The target is the bacterial heat shock protein HspQ.

Target sequence: MNGKWSIGAIVHHKKYDYRGVIISFDPYCRADEQWYENNRTQPTREQPWYHVLVDNSEATTYVAEENLELALAKQPIQHPLLTQFFSSYHQGRYYSLNLN

Starting binder sequence: MSSEAERAARRARAAIERMASPDPDEAPRAYREARRLIIENAGLFDRRLLRALKREFNEAGRERRRRLIRRLFKRQLSD

Structure prediction before any mutation:
Amino acid sequence: MNGKWSIGAIVHHKKYDYRGVIISFDPYCRADEQWYENNRTQPTREQPWYHVLVDNSEATTYVAEENLELALAKQPIQHPLLTQFFSSYHQGRYYSLNLN
Amino acid sequence: MSSEAERAARRARAAIERMASPDPDEAPRAYREARRLIIENAGLFDRRLLRALKREFNEAGRERRRRLIRRLFKRQLSD
């Protein structure tokens, strides 16, 4: 199952009110049961879950699709790991330089 | 295949290998270098070799991304 949000998309967390950039996703929650039981929002595991670099932070998060929406602010993400995952930014989205 | 093509392919593959570096500065540089070497020397490679190099480059990038995400996931603090 393909996720709603693509790698490199800038998203906003609906409940914690932060922006971030998607670096990967899983078709369902791959976190172990202990982690999930301690998750504060308890979204269903049976949807895509995304790895996100949090804007203006060193944090990364693992977020269910239902908790994300497109970010209203298009400005670049500030994160120390950004260059580990992406090589360019254009019009509100990040890209890795894959060869087609 | 010419010896020039063989040398270019070896250089590209060496750069691809360095994309696996755990050094946060080296891996992005290796990414850029590998891409440049493949594009710059594309005319030296036959079609099959060019596709192989591109596939190897893309696979290395995905594998490095997976390793980084695994490492980061162990330290994630929220949903």
């Amino acid at each position: 199952m393909n996720g709603k949000w693509s790698i490199g998309a800038i998203v906003h967390h609906k409940k914690y009110d932060y922006r971030g950039v998607i670096i990967s996703f899983d078709p369902y929650c791959r976190a172990d049961e202990q982690w999930y039981e301690n998750n504060r929002t308890q979204p269903t595991r049976e949807q895509p879950w995304y790895h996100v670099l949090v804007d203006n932070s060193e944090a990364t998060t693992y977020v269910a699709e239902e908790n994300l929406e497109l970010a209203l602010a298009k400005q670049p993400i500030q994160h120390p790991l950004l260059t580990q995952f992406f090589s360019s930014y254009h019009q509100g989205r990040y890209y890795s330089l894959n060869l087609n | 295949m010419s010896s020039e093509a063989e040398r270019a392919a070896r250089r590209a593959r060496a750069a691809i290998e360095r994309m696996a570096s755990p050094d946060p500065d080296e891996a992005p540089r290796a990414y850029r270098e590998a891409r440049r070497l493949i594009i710059e020397n594309a005319g030296l490679f036959d079609r099959r070799l060019l596709r192989a190099l591109k596939r190897e480059f893309n696979e290395a990038g995905r594998e490095r991304r997976r390793r980084l995400i695994r490492r980061l996931f162990k330290r994630q603090l929220s949903d």

All structures and binding outcomes here are computed predictions, not measurements.

## Variant 1

Does the binder variant with K54N, I69L and D79M represent an improvement in binding to the target?

Result: No, a large predicted regression, so the starting design remains the baseline. In the baseline's helix 3, K54 rests on target L99 and hydrogen-bonds to the backbone of target N100, while I69 sits against target I23, S24, H51 and F85. The binder's terminal D79 has no stable contact. The variant cannot be placed reliably on the target, and no single edit can be blamed.

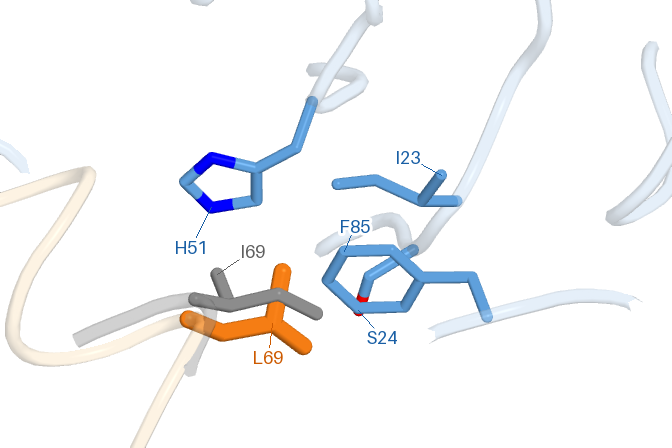
Binder edit I69L beside target I23, S24, H51 and F85, with the old side chain gray, the new one orange and target residues blue. Each close-up shows one of several predicted models, with close polar atoms joined by dashes; the description keeps to bonds found in a majority of the models.

## Variant 2

Assuming the I39V variant were built, would it beat the baseline at binding the target?

Result: Probably not; they are predicted to be even. Binder I39, in helix 2, lies against target L99, which the shorter valine only grazes. Binder N58 gains contact with that leucine, perhaps compensating. The edit is not kept.

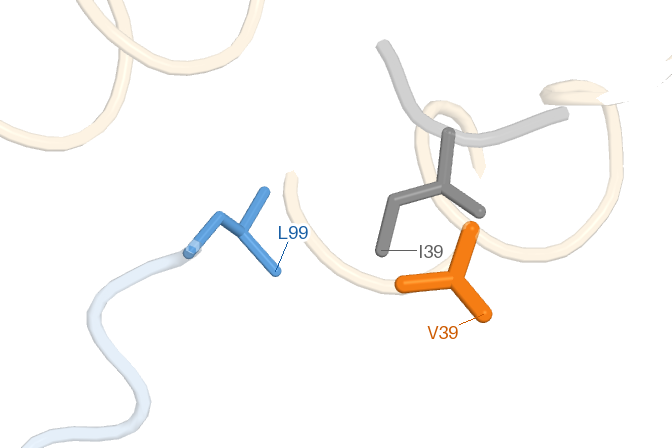
Binder edit I39V beside target L99.

## Variant 3

Does binding to the target get worse or better with R35F?

Result: Most likely neither, according to the prediction. In helix 2, arginine and phenylalanine both lie against target L97 and L99, suggesting that either the arginine's hydrocarbon stem or an aromatic ring can cover these leucines. Binder N58 loses its packing against target N98. The baseline is unchanged.

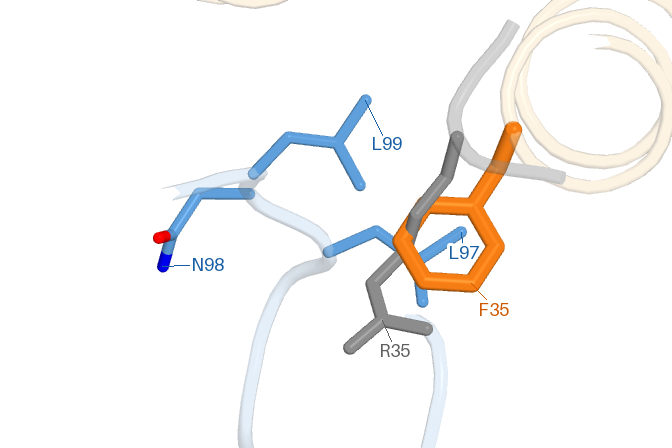
Binder edit R35F with target L97, N98 and L99.

## Variant 4

Does L68E represent an improvement in binding?

Result: No, a predicted regression, and the edit is dropped. Binder L68, in helix 3, nestles against target Q84 and F85. The variant has no dependable modelled position, but a plausible cause is the cost of partly burying a charged glutamate beside a phenylalanine ring.

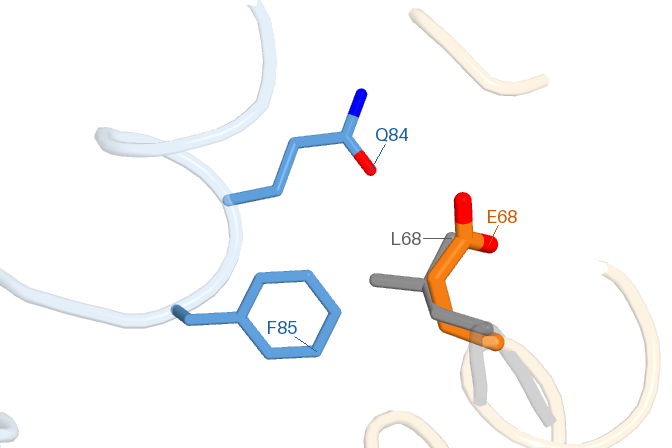
Binder edit L68E with target Q84 and F85.

## Variant 5

If a variant with R35F and L72I were built, would it beat the baseline?

Result: Most likely, yes; predicted binding improves, and both edits enter the baseline. In helix 3, I72 keeps the leucine's contacts with target L81 and F85 and also reaches target T60. Binder F35 covers target L97 and L99, and binder N58 again loses its packing against target N98. Since R35F alone is neutral, the gain appears to depend on L72I, whose different branching may fit this patch more closely.

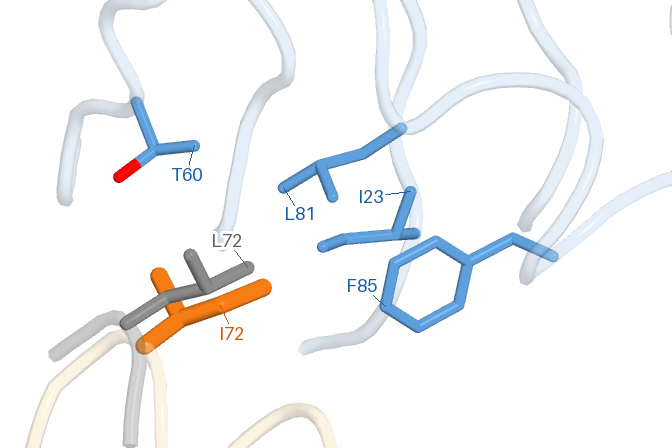
Binder edit L72I among target I23, T60, L81 and F85.

## Variant 6

On this new baseline, does binding get worse or better with I39V?

Result: Most likely neither; computed binding is about level, and I39 stays. As before, removing a methyl group from this helix 2 residue leaves only a glancing contact with target L99. That extra reach seems to contribute little.

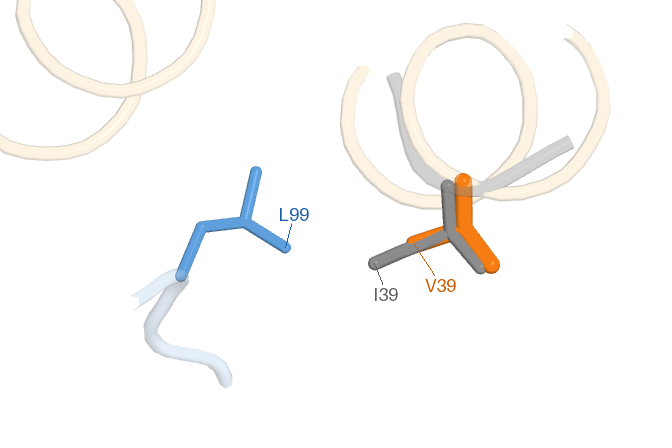
Binder edit I39V next to target L99.

## Variant 7

Do A8V, Y31E and A60G together improve binding?

Result: No, they bring a large predicted regression and are discarded. Binder Y31, in helix 2, lies against target L97 and hydrogen-bonds to its backbone. Binder A8 in helix 1 and A60 in helix 3 have no consistent target contact. No trustworthy bound arrangement emerges for the variant. Losing the tyrosine may matter, but glycine could also loosen helix 3, and valine could crowd the fold.

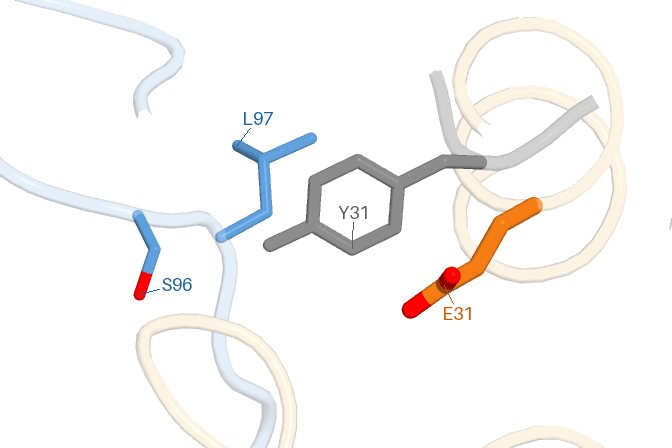
Binder edit Y31E near target S96 and L97, with the variant overlaid on the earlier design's pose.

## Variant 8

Would a variant built with N58L, R65W and F73Y beat the baseline?

Result: Probably not; it is predicted to fall far short, so the baseline stands. All three edits lie in helix 3. Binder N58 hydrogen-bonds to target N98 and the backbone of target L99. Binder R65 bonds to the target backbone at I23 and F85 and leans on F85, while binder F73 meets target H51 and Y62. Leucine cannot replace asparagine's side-chain bonds, which may contribute, but the variant's placement is too uncertain to tell.

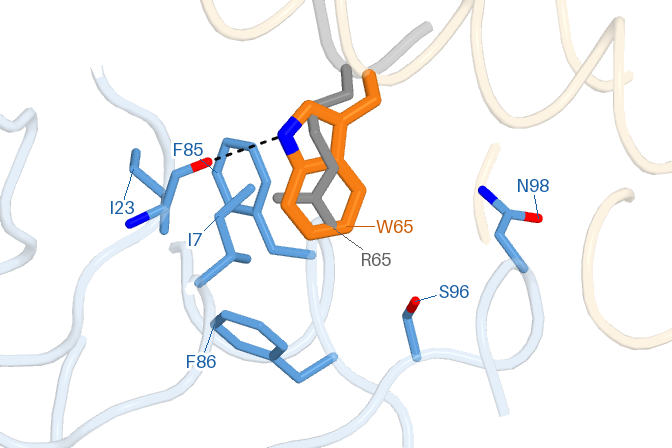
Binder edit R65W with target I7, I23, F85, F86, S96 and N98.

## Variant 9

Does binding get worse or better with P28L?

Result: Better, most likely, and by a large predicted margin, so L28 joins the baseline. Both proline and leucine at this helix 2 position touch target Q84, and binder R64 stops packing against that glutamine, so the contacts alone do not explain the gain. Leucine may cover Q84 more fully, or its less constrained backbone may suit the helix.

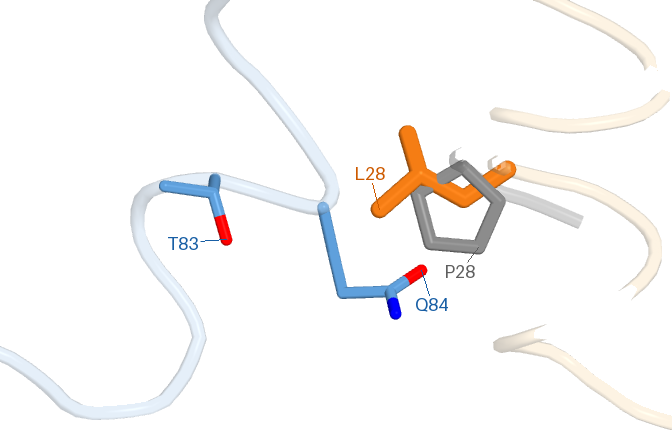
Binder edit P28L beside target T83 and Q84.

## Variant 10

Does S78P represent an improvement in binding?

Result: No; predicted binding is neither better nor worse, and S78 stays. This serine, in the binder's tail loop, has no lasting target contact in the baseline. Proline merely brushes target W35, N38 and N39, apparently too lightly to matter.

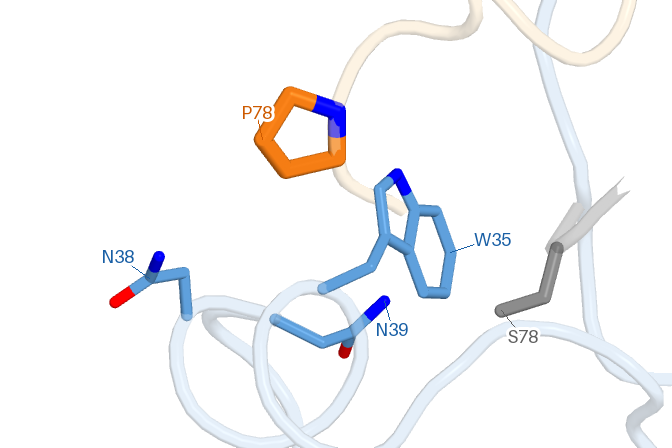
Binder edit S78P near target W35, N38 and N39, with the old binder overlaid on the new pose.

## Variant 11

Assuming a variant with P24L, F57M and Q76V were built, would it outdo the baseline?

Result: Probably not; they are expected to bind about equally, and no edit is kept. Binder position 24, in helix 2, skims target Q84 either way. In helix 3, M57 keeps the phenylalanine's contact with target L99 but loses L97. Where binder Q76 has no steady partner, V76 meets target W35 and T60 and hydrogen-bonds to W35 through its own backbone. Binder L77 gains contact with target A31, while binder N58 loses its bond to target N98. Gains and losses may cancel.

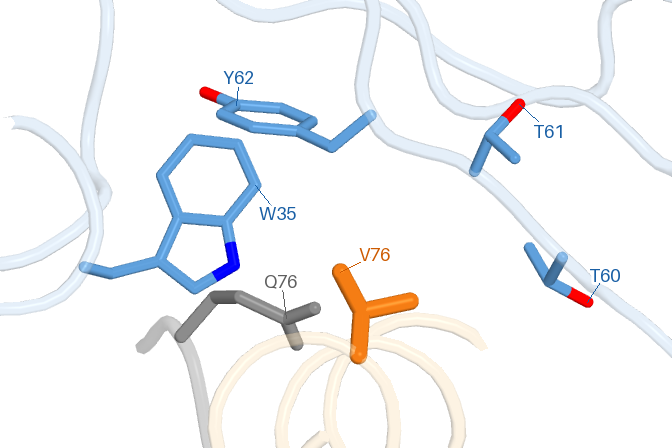
Binder edit Q76V with target W35, T60, T61 and Y62, with the old binder overlaid on the new pose.

## Variant 12

Does binding get worse or better with N58F, R64N and F73H?

Result: Much worse, the prediction suggests, so the baseline holds. In its helix 3, N58 hydrogen-bonds to target N98 and the L99 backbone, R64 bonds to the side chain and backbone of target Q84, and F73 rests on target H51. The variant yields no reliable complex. Phenylalanine lacks asparagine's bonding groups, asparagine lacks arginine's reach, and histidine is more polar than phenylalanine, so any of the edits could contribute.

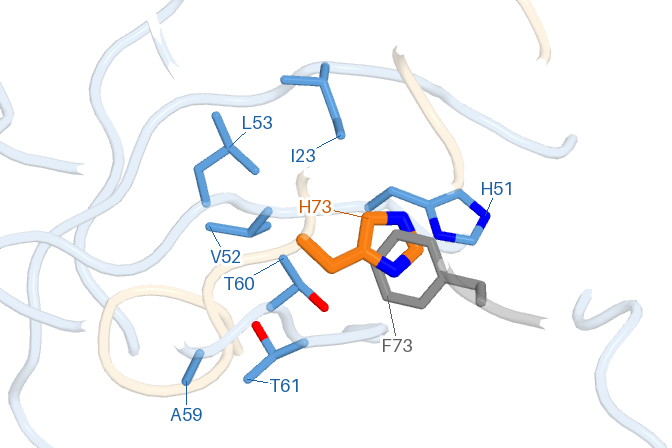
Binder edit F73H near target I23, H51, T60 and T61, with the variant overlaid on the earlier design's pose.

## Variant 13

Do R65I, Q76L and L77W represent an improvement in binding?

Result: Yes, a predicted improvement, and all three enter the baseline. At the end of helix 3, L76 replaces an unengaged glutamine, settles against target A31, W35 and Y62, and forms a backbone-to-backbone hydrogen bond with target D32. In the following loop, W77 bonds to the backbone of target R30, whereas L77 only grazes target A31 and H51. Binder F73 gains contact with target I23, and binder R75 now bonds to the side chain and backbone of target T60.

Binder I65 still touches target F85 but gives up the arginine's hydrogen bonds. Also lost are binder F57's contact with target L97, binder N58's bond to target N98, and binder R64's bond to the target Q84 side chain. The new contacts near the tail plausibly outweigh these losses, though no edit can take sole credit.

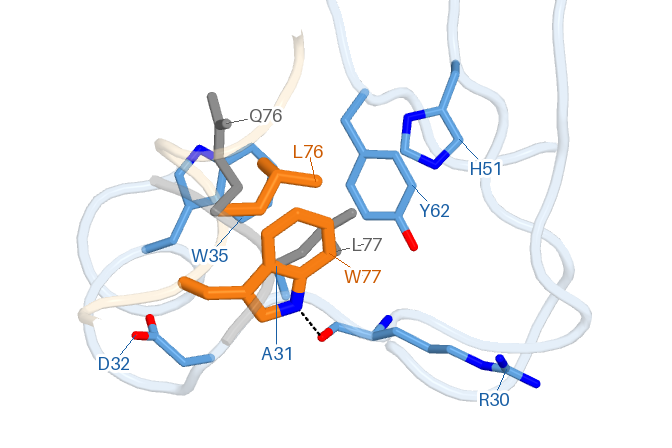
Binder edits Q76L and L77W with target R30, A31, D32, W35, H51 and Y62.

## Variant 14

If built, would a variant with Y31E, I69L and W77P beat the baseline?

Result: Probably not; its predicted binding falls short, and it is set aside. In helix 2, E31 still touches target L97 but lacks the tyrosine's bond to its backbone. In helix 3, L69 retains target I23, S24 and F85 but loses H51. In the tail, P77 trades the bond to target R30 for one between its own backbone and target W35. Binder F73 shifts from target I23, T60 and T61 toward R30 and A31, and binder L68 picks up target Q84. This rearranged fit may be less snug.

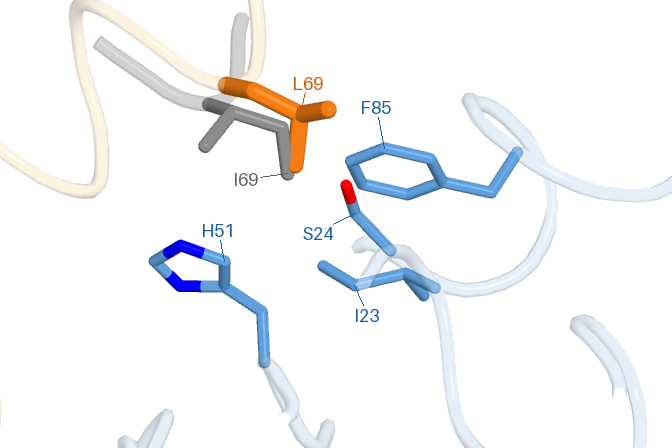
Binder edit I69L among target I23, S24, H51 and F85.

## Variant 15

Does binding get worse or better with R64W and R75M?

Result: Worse, most likely, with a large predicted drop; neither edit is kept. In the baseline's helix 3, R64 hydrogen-bonds to the backbone of target Q84, and R75 to the backbone and side chain of target T60. The variant's position on the target is unresolved, but these largely nonpolar replacements probably cannot reproduce arginine's long-reaching hydrogen bonds.

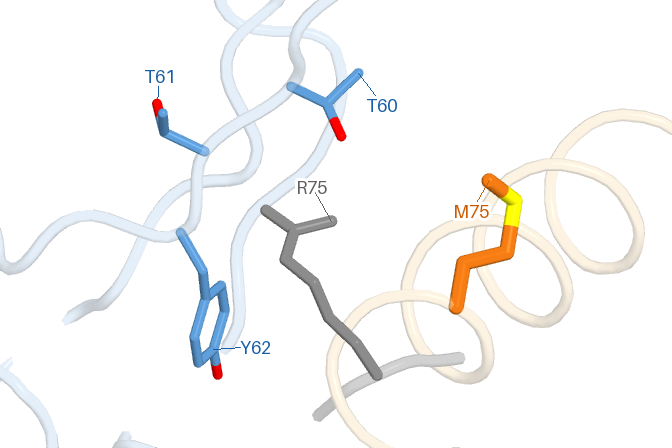
Binder edit R75M beside target T60, T61 and Y62.

## Variant 16

Do P24Y, F35V and W77S improve binding to the target?

Result: No, a large regression is predicted, and the baseline stays. In helix 2, position 24 still only skims target Q84, while V35 scarcely reaches target L97 and loses L99. In the tail, S77 loses the bond to target R30 and just brushes D32. Binder Y31, I39 and I69 stop packing against target L97, L99 and H51, respectively. New contacts, from binder R64 and L68 to target Q84 and from binder F73 to target R30, apparently do not compensate. The smaller side chains may loosen both ends of the interface.

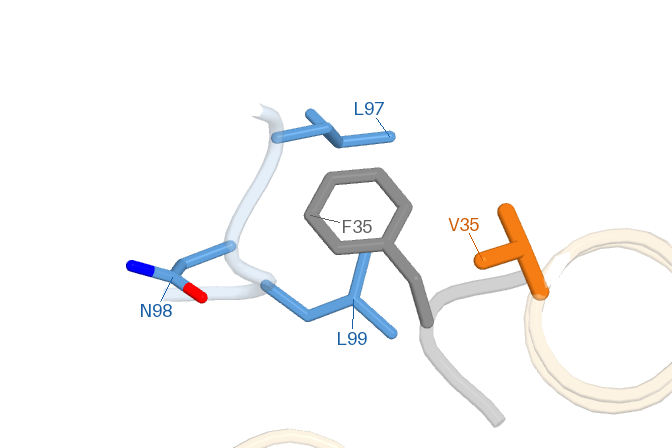
Binder edit F35V with target L97, N98 and L99.

## The best design

Variant 13 is the best overall, with predicted binding far better than the start. It carries P28L, R35F, R65I, L72I, Q76L and L77W.

Final binder sequence: MSSEAERAARRARAAIERMASPDPDEALRAYREAFRLIIENAGLFDRRLLRALKREFNEAGRERIRRLIRRIFKRLWSD

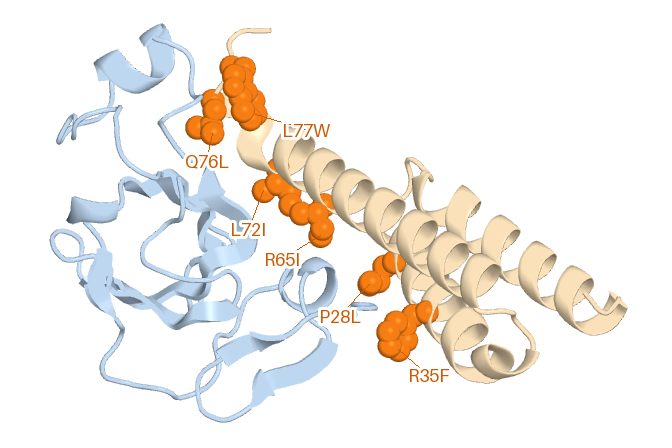
The whole final complex, with the target pale blue, the binder pale orange and side chains that differ from the start as orange spheres.

## What HspQ wants from a binder

The predictions favor nonpolar cover over three target regions. Around target L97 and L99, the binder supplies aromatic Y31, F35 and F57, with I38 and I39 alongside. Across target I23, H51, L81 and F85, it supplies I65, L68, I69, I72 and F73. Against target A31, W35 and Y62 it places L76, with W77 next door. The clearest individual preferences are leucine over proline at binder position 28, facing target Q84, and isoleucine over leucine at 72.

The favored design also keeps hydrogen-bond donors aimed at the target backbone: binder Y31, N58, R64, R75 and W77. The predictions argue against glutamate at binder position 68. They also disfavor combinations that replace Y31, N58, R64 or R75, put leucine at 69, or shrink F35 and W77, although those effects are never separated from accompanying edits.